Student: The target is a bacterial Nudix hydrolase domain-containing protein. Its sequence is: MSTPSSPDSGPRVERTPAGDDRPRLTCPDCGYIAYENPRIVVGSVPRLGERFLLCRRAIPPRIGYWTLPAGYLELHESTEDGARREAMEEANAALALDGLLAIYNLVHINQVQMIYRARLLDPAVAAGPESQAVGLFVWSEIPWQALAFPSVRWALEHERAAARTPVWLPAGNPEPSGGHGGPHDVG

The starting design is a 64-residue minibinder: NDEILEYLKSKMYKYMSELFEYYEEKGDKKKLKELEKLYKKFKKIKTIEELVELDELLDEVNPY

The predicted pose of the binder on its target:
């Protein structure tokens, strides 16, 4: 009986496969190559008139902070279906999607966030198991100091701008000077 | 209560696994040592209050 090194099985050795341009985690026993890709987050900014749906997180990270309904895209679903599913799971929220609001590239954590514009079809929302609470907030009521992640603020501000724009093209990450202390950035 | 705690621990474990992956890829040995200390605390969690406290500490290593 052999005791392979840790881990005991599966892809555990970095090799550059033939015809490839970078190392991949490879199983030394069978040659399987564990190709890795960025994780895709799908979500939405659901609106009911002038109100925005937010979910108060019940799970790590940032328990108790407010976020948009969003989560990892699953296999065998479109990004639109994933955005609808996450809203239903987190807030019992049925959505009509009105196009892509933004794509945020969080390269440093190998994550792409695809955020949709959305209308809430039924005001009867309810917290799912990953939410402590859900709420419908007019702009002035949004708990800006208690948002879980910077991208929540980005998406809310982008949706505000999209609502005032006859033709909206999807937004991206805010410019580095837009969120930093450069001479052109007023905060 | 025990079912809720185990559910939350499973979510925290998944998040901590992502943090380890992130800092291993960056080669950030200081953050990895900090994460190891936080993971030792994670293994000892017995209450939701302790989990919430650890969640706050994880903000120090949040790459967002």
């Amino acid at each position: 009986m052999s005791t392979p090194s840790s881990p005991d099985s599966g892809p555990r050795v970095e090799r550059t496969p033939a015809g490839d341009d970078r190392p991949r985690l490879t199983c030394p026993d069978c040659g399987y190559i564990a190709y890795e890709n960025p994780r895709i987050v799908v979500g939405s900014v659901p609106r009911l008139g002038e109100r925005f749906l937010l979910c108060r997180r019940a799970i790590p990270p940032r328990i108790g902070y407010w976020t948009l309904p969003a989560g990892y895209l699953e296999l065998h679903e479109s990004t639109e279906d994933g955005a609808r599913r996450e809203a239903m799971e987190e807030a019992n929220a049925a959505l009509a999607l009105d196009g892509l609001l933004a794509i945020y590239n969080l390269v440093h954590i190998n994550q792409v966030q695809m955020i949709y514009r959305a209308r809430l079809l039924d005001p009867a929302v309810a917290a799912g198991p990953e939410s402590q609470a859900v709420g419908l907030f007019v702009w002035s009521e949004i708990p800006w100091q208690a948002l879980a992640f910077p991208s929540v603020r980005w998406a809310l501000e982008h949706e505000r701008a999209a609502a005032r724009t006859p033709v909206w093209l999807p937004a991206g990450n805010p410019e580095p000077s837009g969120g930093h202390g450069g001479p052109h950035d007023v905060g | 209560n025990d079912e809720i705690l185990e559910y939350l621990k499973s979510k925290m474990y998944k998040y901590m696994s992502e943090l380890f992956e992130y800092y291993e890829e960056k080669g950030d040995k200081k953050k990895l040592k900090e994460l190891e200390k936080l993971y030792k605390k994670f293994k000892k969690i017995k209450t939701i209050e302790e989990l919430v406290e650890l969640d706050e500490l994880l903000d120090e290593v949040n790459p967002y």

What is the site like?

Tutor: It is mostly loops. One target loop presents nonpolar I59, P60, P61 and I63 alongside charged R62. Others contribute H108, I109, E130 and F149, while strands supply R39, Y72 and Q111. The binder meets this surface with its first and third helices and its C-terminal tail. Every structure and outcome here reflects how a prediction model sees the interface, and none is a laboratory measurement. Each variant is made from the best design so far, the incumbent, and compared with it.

Student: What does M12V do in the binder's first helix?

Tutor: Predicted binding is far weaker. M12 rests against target P60, and with valine the model cannot place the binder confidently. A short, branched side chain probably fails to reach the proline ring, and it also suits a helix less well.

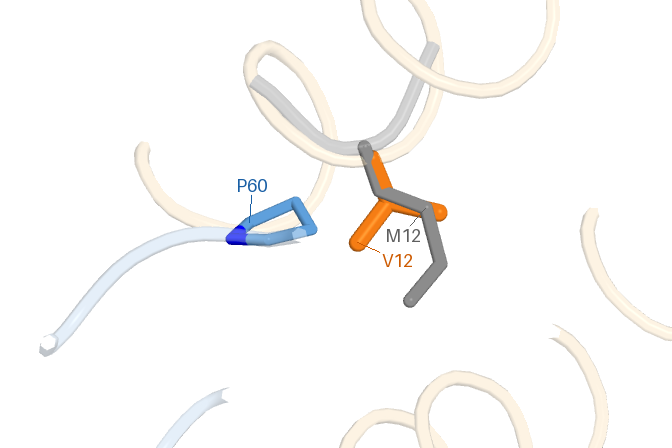
M12V near target P60, with the old side chain gray, the new one orange and target residues blue. The close-ups each come from a single predicted structure, whose polar contacts are dashed; the description keeps to bonds found in a majority of the models.

Student: And K14A, in the same helix?

Tutor: It is predicted to be harmless, but the incumbent stays. Neither residue keeps a steady contact with the target. The binder shifts and its Y22 and Y64 alter their contacts, with no evident net effect.

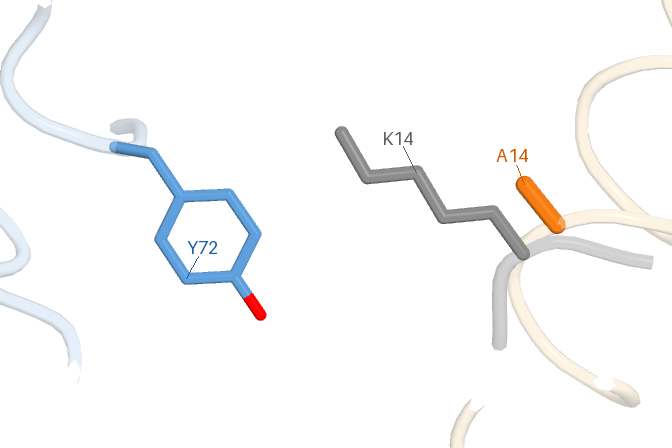
K14A on the binder, shown with target Y72.

Student: What about Y7W, earlier in that helix?

Tutor: This variant is predicted to bind better and becomes the incumbent. Tyrosine hydrogen-bonds to target E130, whereas tryptophan lies against target I59, P129 and E130. Spanning two loops with a broad ring seems to be worth more than the hydrogen bond.

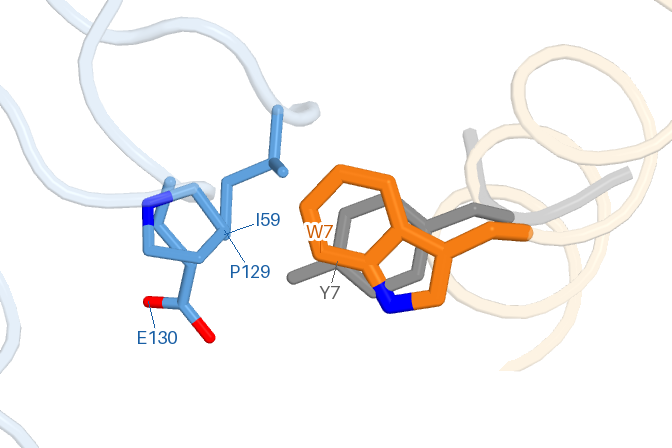
Y7W beside target I59, P129 and E130.

Student: How does P63I in the tail fare?

Tutor: It is more likely to bind, by the model, and is carried forward. Both residues touch target I109 and make a backbone hydrogen bond to target H108, so the contacts don't explain the gain. Isoleucine may fit the nonpolar surface better or give the tail more freedom.

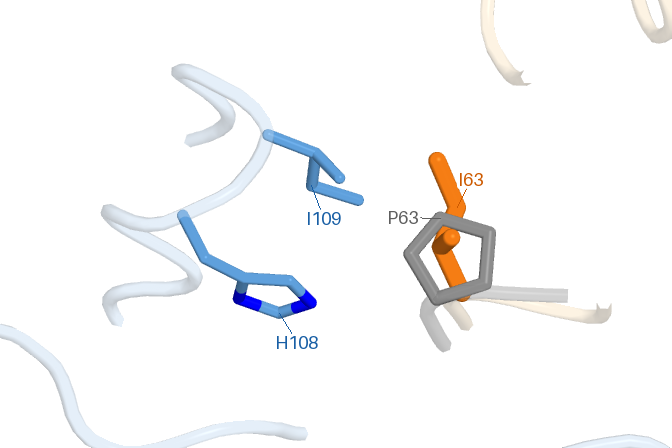
P63I beside target H108 and I109.

Student: Suppose I4R in the first helix comes with N62M in the tail?

Tutor: Predicted binding is stronger, and both join the incumbent. Binder I4 has no steady partner, but arginine reaches the backbone of target P129 with a hydrogen bond. Binder N62 only grazes target R62, while methionine settles against it. Either mutation could be responsible, or both.

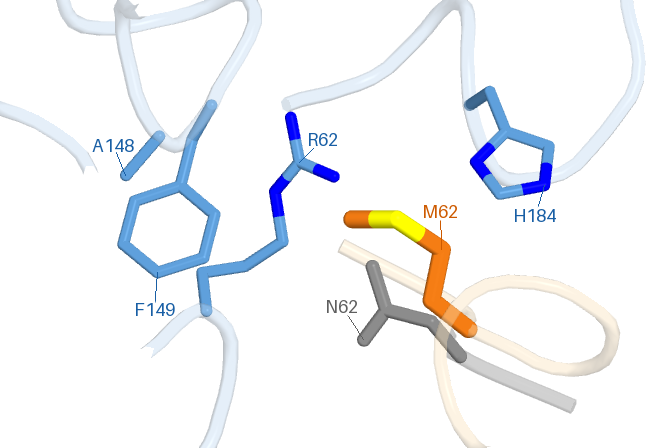
N62M with target R62, A148, F149 and H184.

Student: What happens with T47S, in the loop before the third helix?

Tutor: Predicted binding is about the same, so it isn't kept. Neither small hydroxyl side chain engages the target. Elsewhere, binder E18 gains a salt bridge to target R39, without apparent benefit.

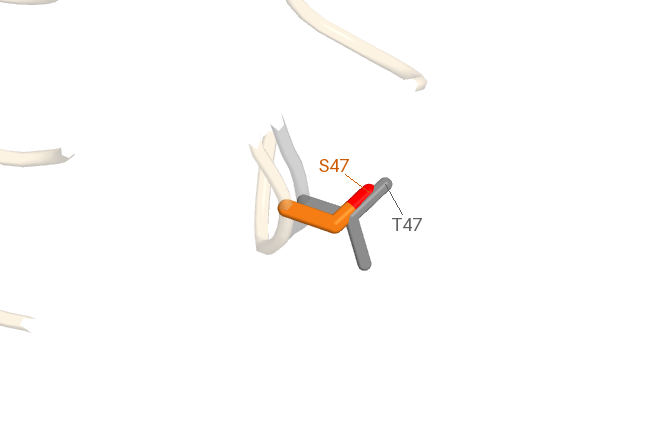
T47S on the binder, with no target residue close enough to draw.

Student: And reversing a charge in the second helix with K37D?

Tutor: The model finds it about as likely to bind, and the incumbent stands. Neither lysine nor aspartate contacts the target, which may be why the charge matters little.

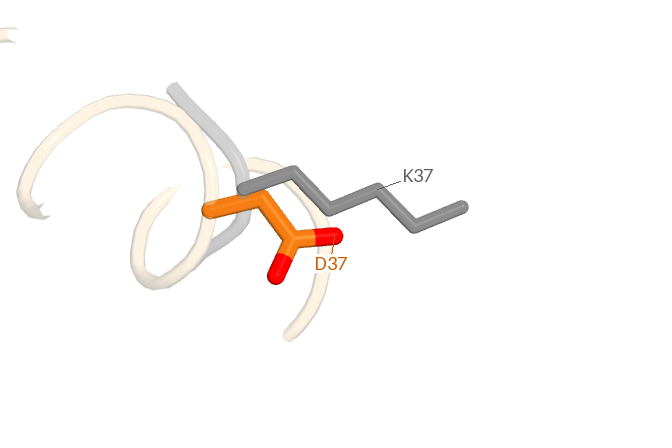
K37D on the binder, too far from the target for any of its residues to appear.

Student: What comes of Y39F, also in the second helix?

Tutor: It is predicted to be harmful and is dropped. Neither ring has a steady target contact, so the interface offers no explanation. The tyrosine hydroxyl might support the binder's own fold.

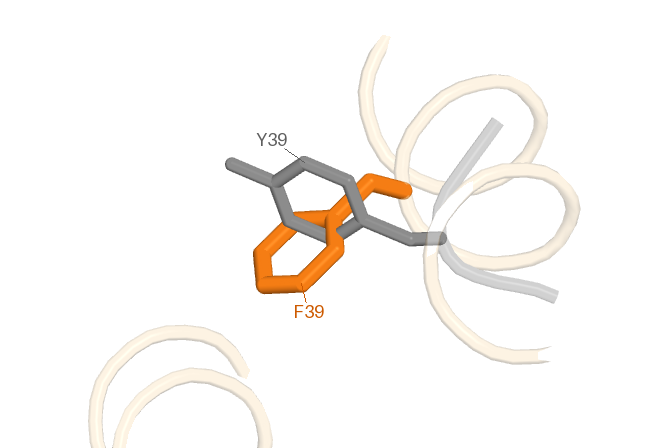
Y39F on the binder, with no target residue in drawing range.

Student: What if Y39F is paired with S17I in the first helix?

Tutor: The pair is predicted to bind worse than the incumbent. Binder S17 brushes target P4, while isoleucine has no lasting contact, and position 39 stays clear of the target. Y39F alone could account for the decline, leaving the effect of S17I uncertain.

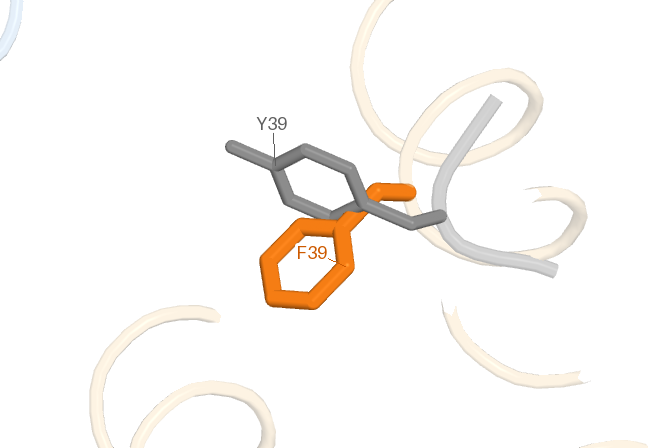
Y39F in the variant that also carries S17I, with no target residue near enough to show.

Student: How about K14L in the first helix with D59Y in the third?

Tutor: That variant is far less likely to bind, by the model. Binder D59 forms a salt bridge with target R62; tyrosine touches and hydrogen-bonds to that arginine but cannot pair with its charge. The binder shifts, parting its L8 from target I59, Y22 from target H108 and M62 from target R62. Position 14 has no steady contact either way. The lost charge pair is a plausible cause, though neither mutation is tested alone.

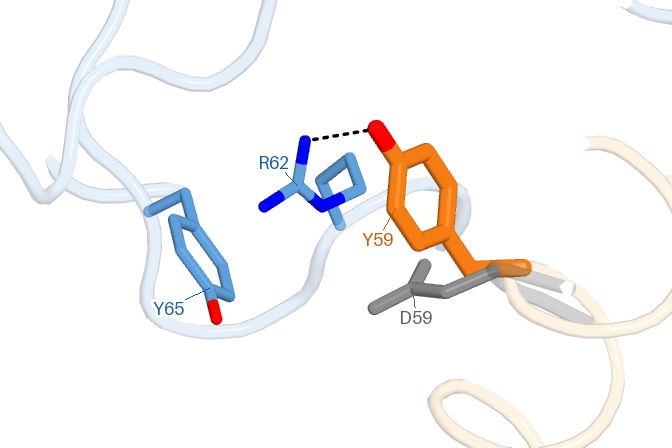
D59Y with target R62 and Y65.

Student: What does E36Y do in the binder's second helix?

Tutor: It is predicted to be neutral and isn't adopted. Neither glutamate nor tyrosine finds a steady partner on the target, so the added ring apparently has nothing to work with.

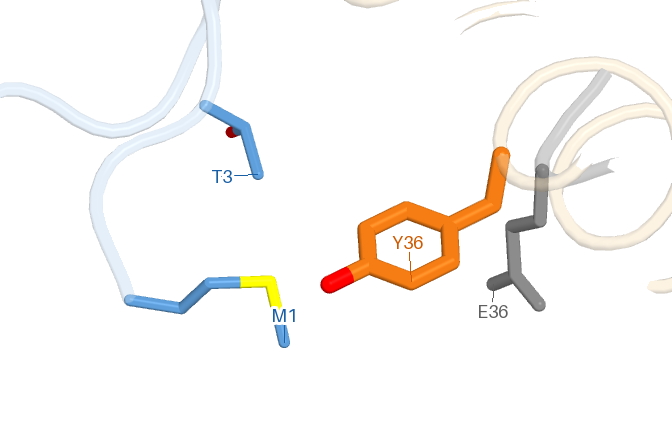
Binder E36Y with target M1 and T3.

Student: And K14E, back in the first helix?

Tutor: Predicted binding is essentially unchanged, so lysine stays. Position 14 still makes no lasting contact. Binder E18 gains its salt bridge to target R39 while binder K11 loses one to target E130; these may cancel, or both may matter little.

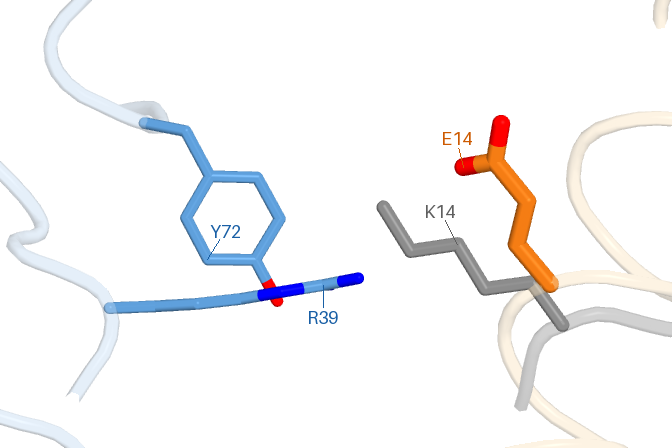
K14E with target R39 and Y72.

Student: What if W7Y and I63P restore the starting residues in the first helix and tail?

Tutor: Predicted binding is weaker, so the incumbent keeps W7 and I63. Tyrosine recovers the hydrogen bond to target E130 but gives up the packing across target I59, P129 and E130. Proline touches target H108 and I109, here without the backbone hydrogen bond. This agrees with the earlier single mutations, although it doesn't apportion the loss.

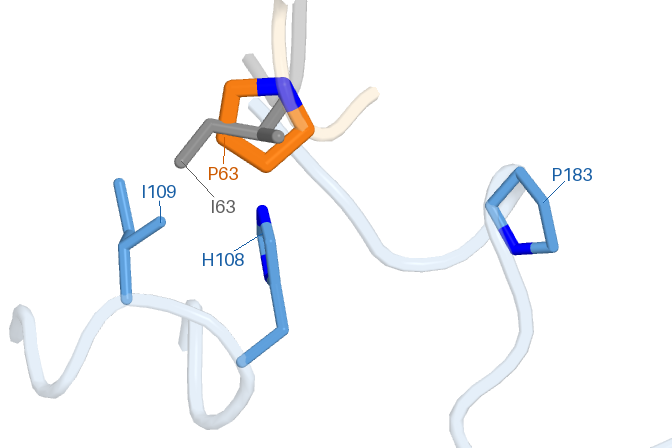
Binder I63P with target H108, I109 and P183.

Student: How do Y15I and Y22P fare together in the first helix?

Tutor: They are predicted to be harmful. Isoleucine keeps Y15's contact with target P61 and adds P60, but proline loses Y22's contact with target H108. The tail also loses its hydrogen bond to H108, and binder Y64 leaves target I109. Proline may distort the helix, though the two effects can't be separated.

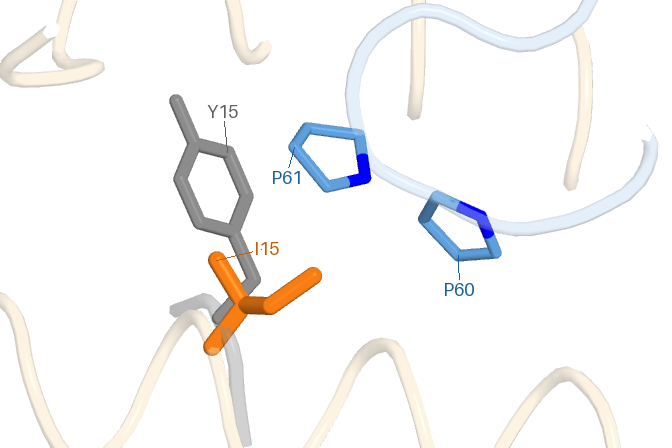
Y15I beside target P60 and P61.

Student: And Y15G alone?

Tutor: The design is less likely to bind, by the model. Glycine has no side chain to replace the ring lying on target P61. Binder M62 moves from target R62 to P61, and the tail's hydrogen bond to target H108 disappears. Lost packing and a more flexible helix could both contribute.

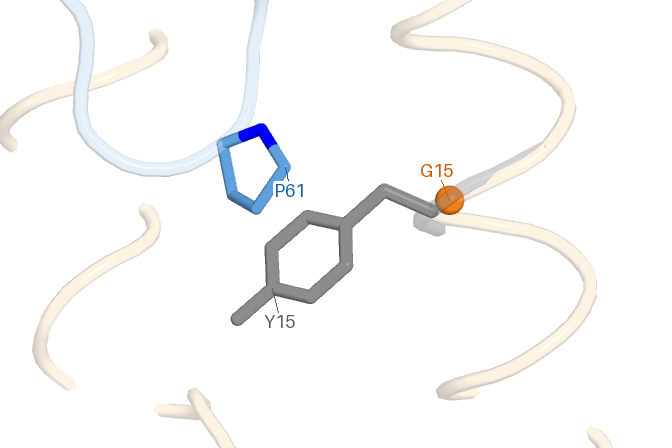
Y15G beside target P61.

Student: What about the neighbouring mutation K14Y?

Tutor: It is predicted to bind about equally well, and the incumbent remains. Unlike lysine, tyrosine hydrogen-bonds to target R39 and leans on target Y72. Extra contacts need not improve a prediction; perhaps these only repay the cost of displacing water from polar groups.

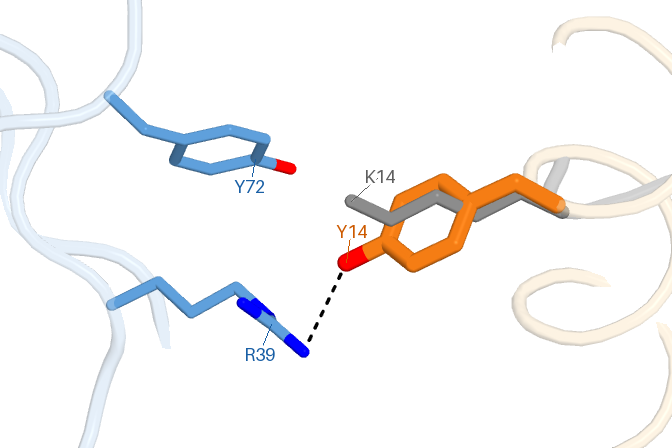
K14Y with target R39 and Y72.

Student: What does D55I do in the third helix?

Tutor: Predicted binding is far weaker. Binder D55 nestles against target P60, P61 and I63 and hydrogen-bonds to the backbone of target R62 and I63. With isoleucine, no reliable placement emerges. Its side chain cannot accept hydrogen bonds, which suggests that the carboxylate anchors the binder to this loop.

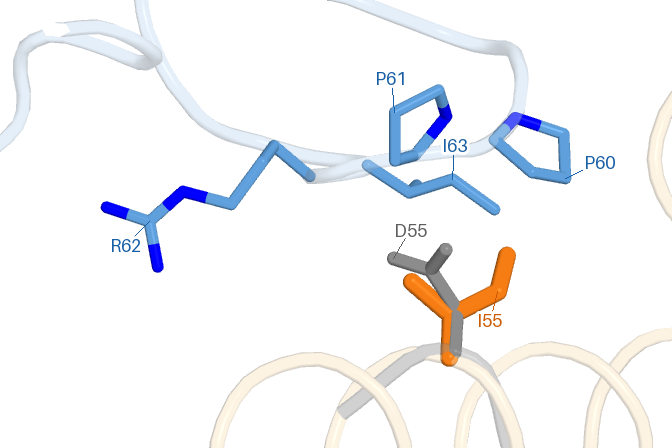
D55I laid onto the incumbent's pose, with target P60, P61, R62 and I63.

Student: And L8F with F20I, both in the first helix?

Tutor: This variant is predicted to bind far worse. Binder L8 sits against target I59, whereas F8 meets target P166 in a different binding arrangement. Position 20 has no steady target contact in either design. Phenylalanine may crowd the original interface, or F20I may disturb the binder's own packing.

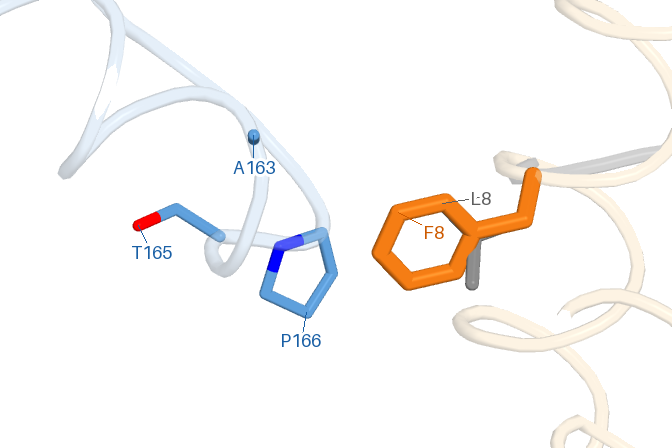
L8F with target A163, T165 and P166, with the old binder laid onto the new pose.

Student: Which design comes out best overall?

Tutor: The one carrying I4R, Y7W, N62M and P63I. It is predicted to bind far better than the start, and the model is confident of its interface. Its sequence is: NDERLEWLKSKMYKYMSELFEYYEEKGDKKKLKELEKLYKKFKKIKTIEELVELDELLDEVMIY

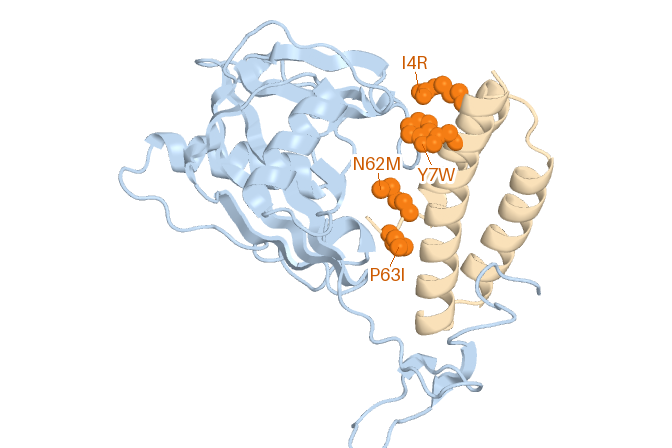
The final complex, with the target pale blue, the binder pale orange and side chains that differ from the start as orange spheres.

Student: So what does this target want from a binder?

Tutor: The predictions favor a close fit around the target loop from I59 to I63. On the binder, that means aspartate at 55 to hydrogen-bond to the loop's backbone, a long nonpolar methionine at 12 against target P60, and a substantial side chain such as tyrosine at 15 against target P61. Leucine at 8 beside target I59 and a negative charge at 59 facing target R62 also look worth keeping, though that evidence comes from paired mutations.

Around this centre, they favor tryptophan at binder position 7, reaching across target I59, P129 and E130, and isoleucine at 63 against target I109. Binder R4 and M62 are favored as a pair. The rings of binder Y22 and Y64 cover target H108, I109 and F149, although neither is tested alone.

The predictions argue against shortening binder M12, stripping the side chain from 15, making 55 nonpolar or removing the hydroxyl of Y39, even though it lies away from the target. Proline within the first helix is also suspect. The single mutations at binder positions 14, 36, 37 and 47 make little predicted difference, so the priority is the fit to the target's loops.